# Shaping a nanobody against a bacterial response regulator

A leucine projects from a helix of the target, a bacterial response regulator, into a cluster of nanobody side chains. Other hydrophobic residues adjoin it, bordered by charged ones.

Target: MAHILVIDDEPLVRELLKALLESAGHQVTVAADGDAGIAEYRRRPADLVLTDLIMPGKEGIETIRELVQGYPGIKIIAISGGGRLDPHGYLGLAHKLGAARTLAKPFERRELLDTVAELLAE

Starting nanobody: EVQLVESGGGLVQTGDSLRLSCAASGSVDNLFLMAWFRQAPGKQRELVARVNNDDSTKYADFAKVRFTISRDTAKQTVYLQMSSLRPEDTAVYYCAVAHGLKAYWGQGTQVTVSS

A model of the two together, with the target as the first chain:
Amino acid sequence: MAHILVIDDEPLVRELLKALLESAGHQVTVAADGDAGIAEYRRRPADLVLTDLIMPGKEGIETIRELVQGYPGIKIIAISGGGRLDPHGYLGLAHKLGAARTLAKPFERRELLDTVAELLAE
Amino acid sequence: EVQLVESGGGLVQTGDSLRLSCAASGSVDNLFLMAWFRQAPGKQRELVARVNNDDSTKYADFAKVRFTISRDTAKQTVYLQMSSLRPEDTAVYYCAVAHGLKAYWGQGTQVTVSS
Repeated sequence: MAHILVIDDEPLVRELLKALLESAGHQVTVAADGDAGIAEYRRRPADLVLTDLIMPGKEGIETIRELVQGYPGIKIIAISGGGRLDPHGYLGLAHKLGAARTLAKPFERRELLDTVAELLAE
Repeated sequence: EVQLVESGGGLVQTGDSLRLSCAASGSVDNLFLMAWFRQAPGKQRELVARVNNDDSTKYADFAKVRFTISRDTAKQTVYLQMSSLRPEDTAVYYCAVAHGLKAYWGQGTQVTVSS
């Protein structure tokens, strides 16, 4: 249905997100950090980017800023982890920087898939 | 919070089989994905196999033929059946589970395959 780029530094979470999105009929490309994600987007632009905000190296906030600057109209879903300090603060900043949607962990697989479908239909 | 206990590792000879077990406990409702990774000396940790909550599986190329991942949902336990073991399979094998998109890792179990 669409090409989705997933950016997350945790290898098990990348496998999980890939499996969920592929089960919904999407083609999924993965990247382990913000720099790798930006490089992959440049090589093969995706229809939607799903990125975790907390990553070693280039943080998710910086990744969003750079992608939005380079690709106006880019569709980004930002994810922030539960159990950290203030995920709503990070999600609010991600939204200000141009993430079209935000998801706070934990969320249900249906919530993820619905958010993706919603954003792709715009 | 999830706790993981691996078992079944050990020293075996080339050609032997070995079954690894990993029991998950604690907050184990809605585990989405269970997996085995391995790390050989001087190398990075790599996926061996994973199983989703719908029982679909994925294997690394080196594992496709010789290894089988399975799970027992009632016991919240994931298994890795390894056959035709080779010295290059020598590594620490780690159980991993995803719960609420958070990863939990076991402490690892050593598998050593002698020639």

Numbering is sequential along each chain, not by an antibody scheme. That leucine, target L12, meets binder L33, F37, A96, A98 and A103. All structures and outcomes here are computed, and none has been confirmed by experiment. Each mutant changes the incumbent, the best nanobody so far.

## CDR3 and the hydrophobic patch

Problem: What does V97->A + A98->L + L101->N do in CDR3?

Solution: Predicted binding is weaker, with no reliable pose. Binder A98 lay against target L12 and L16, and binder L101 against target L16, L17, K105 and F107. Crowding at 98 or polarity at 101 could be responsible.

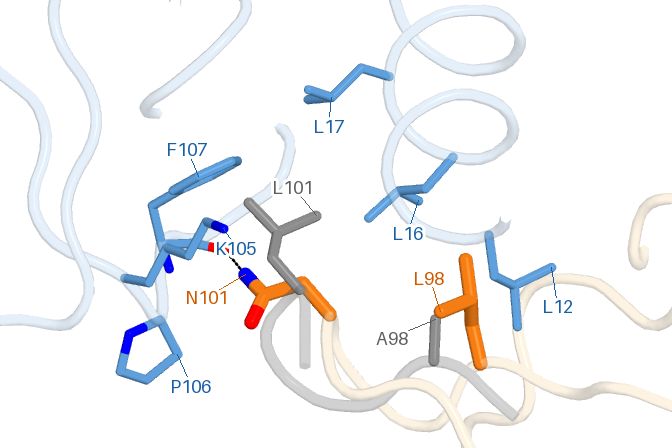
L101->N and A98->L near target L12, L16 and F107, with old side chains gray, new ones orange and target residues blue. These views use one predicted model apiece and draw its polar contacts as dashes; the description keeps to bonds found in a majority of the models.

Problem: How does A96->M fare in CDR3?

Solution: It weakens predicted binding. The alanine rested on target L12; the mutant cannot be placed confidently, perhaps because methionine lacks room.

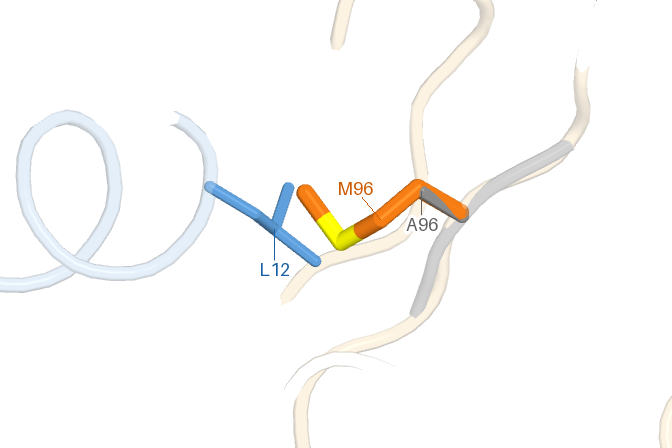
A96->M beside target L12, overlaid on the incumbent's pose.

Problem: What about H99->N, further along the loop?

Solution: Predicted binding is about the same. Neither side chain steadily touches the target, which may explain the tolerance.

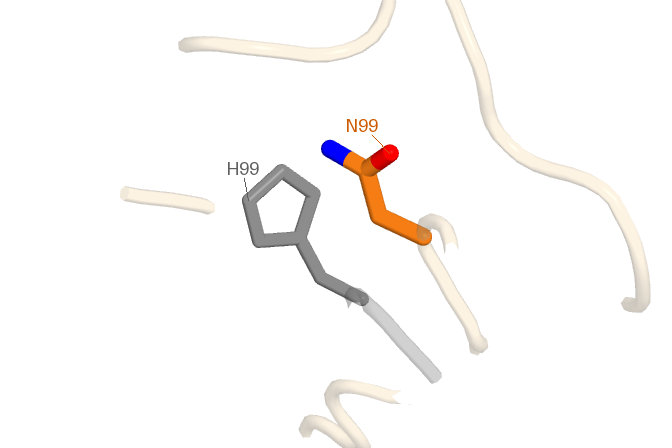
H99->N, with no target residue close enough to draw.

## CDR2 and the edges of the patch

Problem: What follows from N52->D + K58->R in CDR2, together with L101->I?

Solution: Predicted binding holds level. Position 52 still grazes target A19. Arginine trades lysine's salt bridge with target E15 for one with E22, but nears the target's like-charged K18. Isoleucine keeps target L16 and F107 while losing L17 and K105.

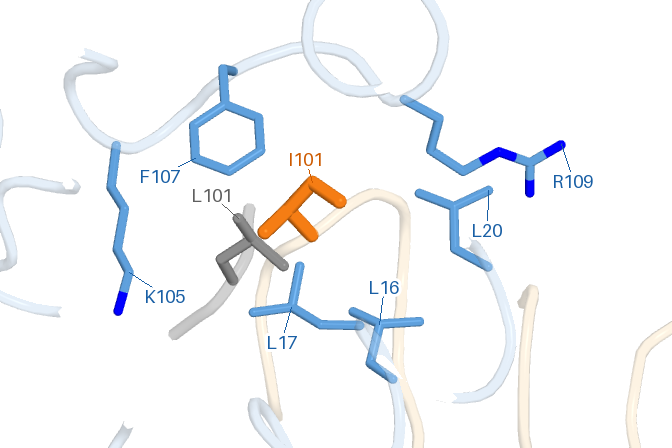
L101->I among target L16, L17, K105 and F107.

Problem: What does N53->D do in CDR2?

Solution: Predicted binding is stronger, and this mutant becomes the incumbent. Asparagine had no steady partner, whereas aspartate forms a salt bridge with target R109. Pairing these charges apparently outweighs binder R50's lost packing against target E15.

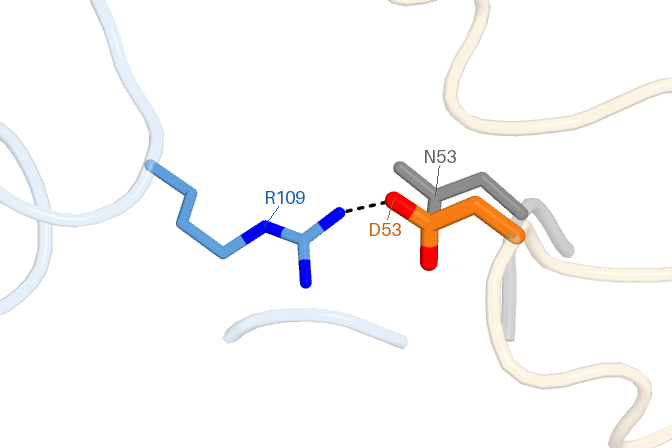
N53->D beside target R109.

Problem: How does G100->L fare in CDR3?

Solution: Predicted binding hardly moves. Glycine skims target P106 and F107; leucine only brushes these and E108, probably burying little extra surface.

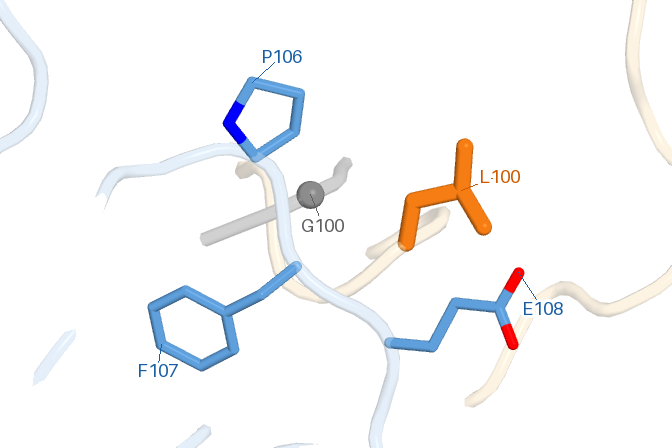
G100->L near target P106, F107 and E108.

## CDR1 and its neighbours along the helices

Problem: What happens with F32->L in CDR1?

Solution: It leaves predicted binding similar. Leucine keeps the contact with target L16 and gives up R109, suggesting the aromatic ring is dispensable.

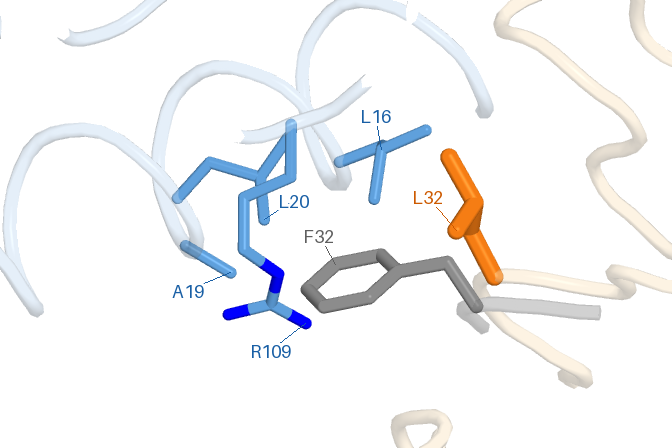
F32->L near target L16 and R109.

Problem: And F32->L + R50->L + G100->S?

Solution: Predicted binding weakens, and the pose is uncertain. Since F32->L alone was tolerated, suspicion falls on the others. In CDR2, leucine cannot reproduce R50's salt bridge with target E15, while serine may restrict the backbone at 100.

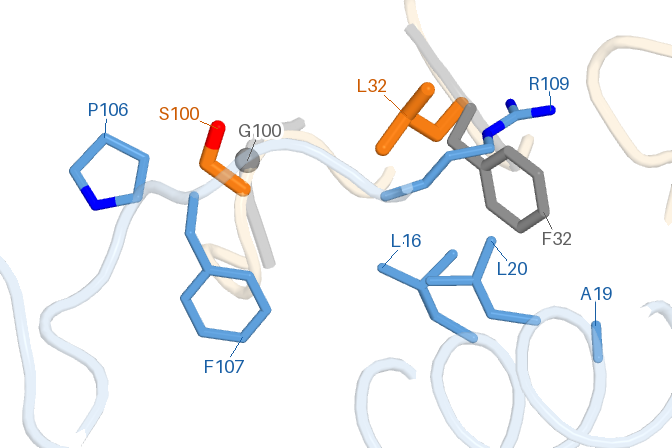
F32->L and G100->S near target L16, P106 and F107, overlaid on the incumbent's pose.

Problem: What does F32->R + A35->S + V97->A do?

Solution: The result is weaker predicted binding, without a dependable pose. Binder F32 leaned on target L16 and R109, where arginine might be repelled. Binder A35 and V97 only grazed target L12, but changing them could disturb the fold.

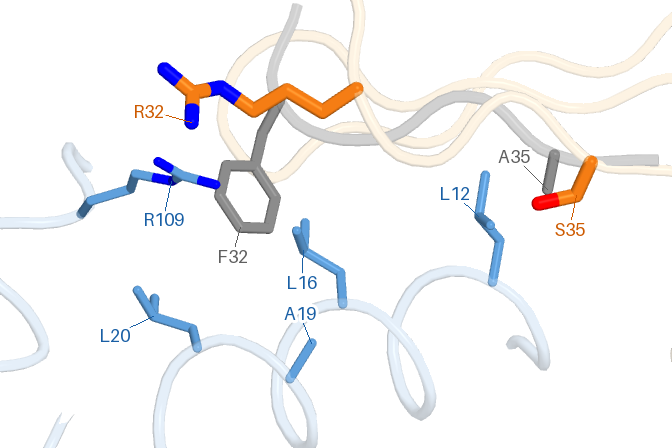
F32->R and A35->S near target L12, L16 and R109.

Problem: How does R50->K + D53->E + A98->V fare?

Solution: Predicted binding is far weaker, and no convincing pose emerges. Although charges are preserved, altered reach may spoil the salt bridges to target E15 and R109. Valine may also crowd target L12 and L16.

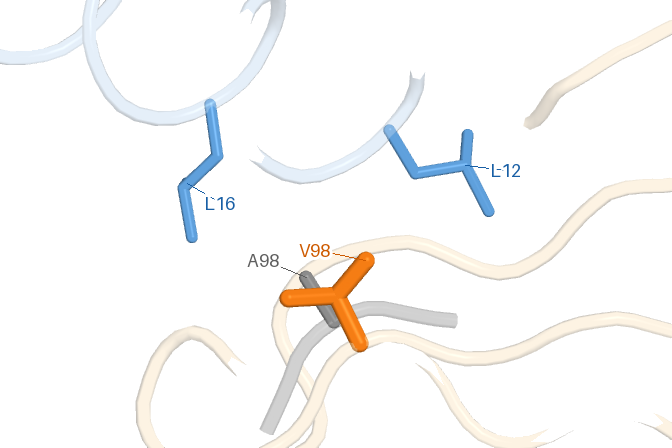
A98->V beside target L12 and L16.

Problem: What comes of F32->Y + R50->Y + D53->Y?

Solution: It gives weaker predicted binding. Binder Y32 adds a hydrogen bond to target E108, Y50 retains contact with target A19, and Y53 lies against and hydrogen-bonds to target R109. The salt bridges from 50 and 53 vanish, however, and the new contacts seem not to compensate.

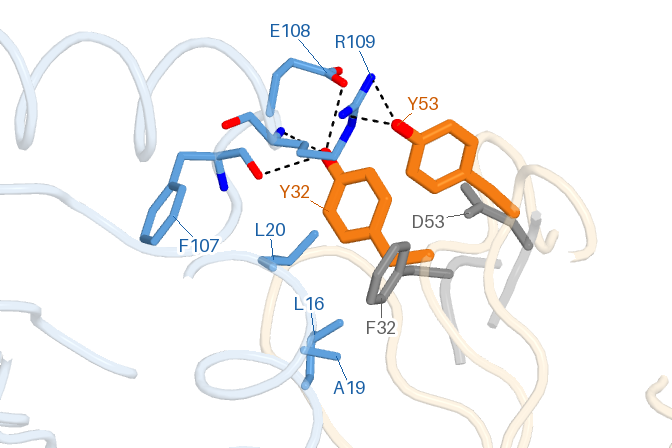
F32->Y and D53->Y near target L16, E108 and R109.

Problem: What about F32->I?

Solution: Predicted binding is essentially unchanged. Like leucine, isoleucine holds target L16 and releases R109, so an aliphatic side chain appears sufficient.

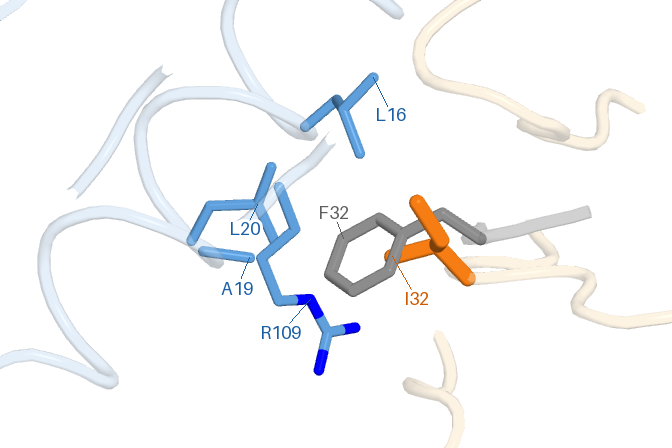
F32->I near target L16 and R109.

Problem: What does D53->Y do alone?

Solution: Predicted binding is weaker, with the pose unresolved. Tyrosine removes the charge paired with target R109, supporting the inference that this salt bridge matters.

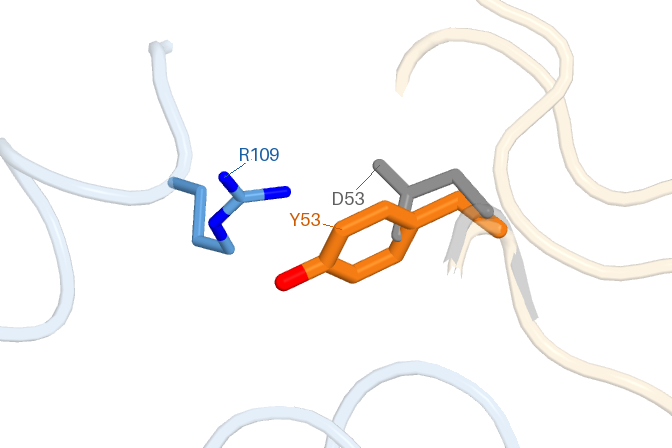
D53->Y beside target R109.

Problem: How does L33->I + N52->T + L101->M, one change per CDR, fare?

Solution: Predicted binding is far stronger, making this the incumbent. Isoleucine adds target E15 to its contacts with L12 and L16. Methionine reaches target L20 in place of L17, keeping L16, K105 and F107, while threonine still just grazes target A19. Better hydrophobic fit is plausible, though no single change can be credited. The gain comes despite binder R50 losing its salt bridge to target E15.

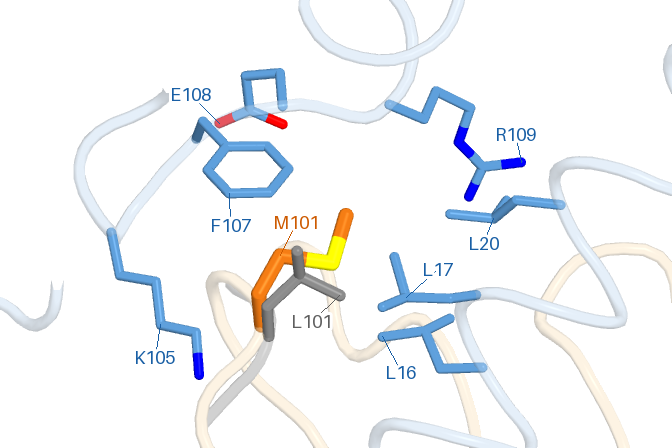
L101->M among target L16, L17, L20 and F107.

Problem: What happens with T52->L in CDR2?

Solution: Predicted binding stays level, so threonine remains. Leucine settles against target A19, but this closer contact brings no evident benefit.

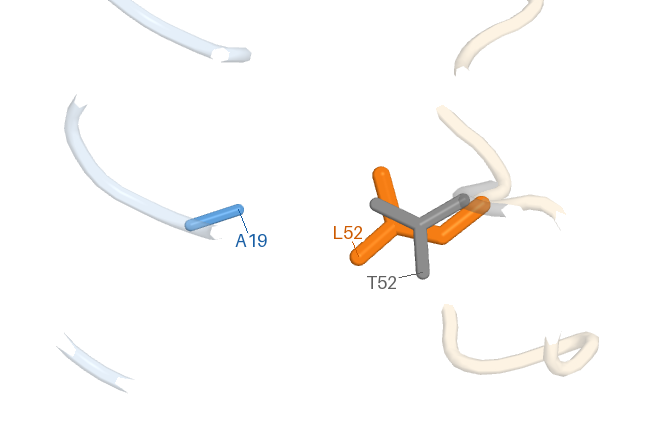
T52->L beside target A19.

## The central leucine and the flanking loop

Problem: What does I33->V + A96->F + A98->Y do?

Solution: Predicted binding becomes far weaker, with no trustworthy pose. All three positions bordered target L12. Two aromatic rings probably overfill the space around it, and valine may lose some of isoleucine's packing.

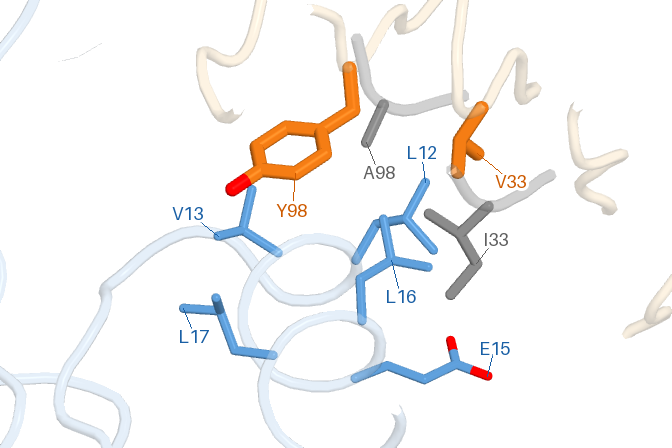
I33->V and A98->Y near target L12, E15 and L16.

Problem: How does A96->D fare?

Solution: This change weakens predicted binding. Aspartate presses on target L12, which alanine only brushed, and burying a charge against leucine is likely costly. Binder R50 regains its bridge to target E15, but framework W105 loses packing against target E10 and P11.

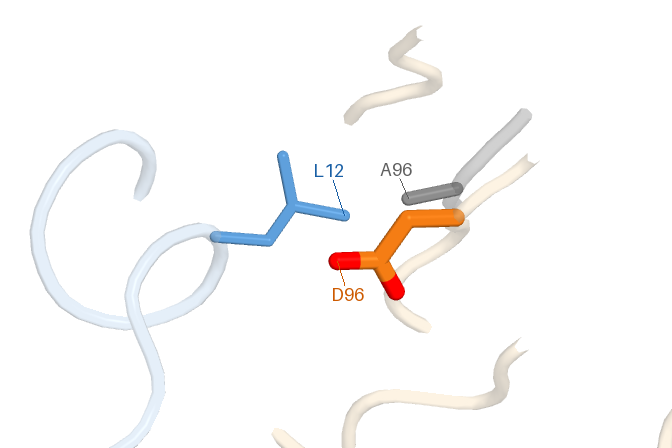
A96->D beside target L12.

Problem: What follows from F32->L + G100->L + K102->R?

Solution: Predicted binding is stronger, and the mutant takes over as incumbent. Binder L32 keeps target L16 but leaves R109, binder L100 now rests on target P106, and arginine at CDR3 position 102 grazes target K105, where lysine had no steady contact. Each leucine was neutral alone on an earlier incumbent, so the gain may reflect arginine, the combination or the altered surroundings.

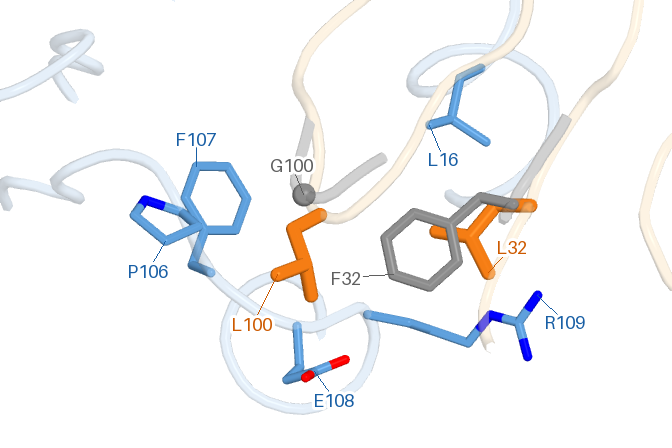
F32->L and G100->L near target L16, P106 and R109.

## The whole interface

That mutant is the best overall, carrying F32->L + L33->I + N52->T + N53->D + G100->L + L101->M + K102->R. Its predicted binding is far stronger than the starting nanobody's, and its interface is modelled with moderate confidence.

Final nanobody: EVQLVESGGGLVQTGDSLRLSCAASGSVDNLLIMAWFRQAPGKQRELVARVTDDDSTKYADFAKVRFTISRDTAKQTVYLQMSSLRPEDTAVYYCAVAHLMRAYWGQGTQVTVSS

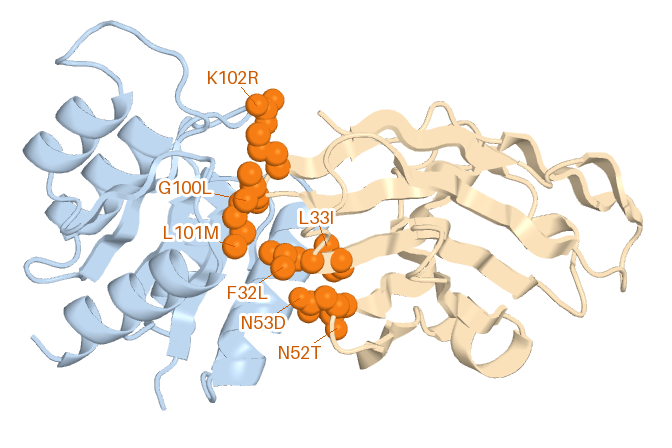
The final complex, with the target pale blue, the binder pale orange and side chains that differ from the start as orange spheres.

The predictions favor hydrophobic cover for target L12, L16, L20 and F107. Binder I33 and M101 provide much of it, helped by leucine at 32, where phenylalanine and isoleucine fared similarly, while binder L100 extends it to target P106. Framework F37, L47 and W105 also touch the target, though they were never varied.

At the rim, the predictions favor complementary charges: aspartate at 53 facing target R109 has the clearest support, and binder K58 retains its bridge to target E15. Beside target L12, they favor small alanines at binder 96 and 98. They argue against bulk or charge at 96 and tyrosine at 53, and, less certainly because other changes came along, against larger residues at 98, arginine at 32 and asparagine at 101.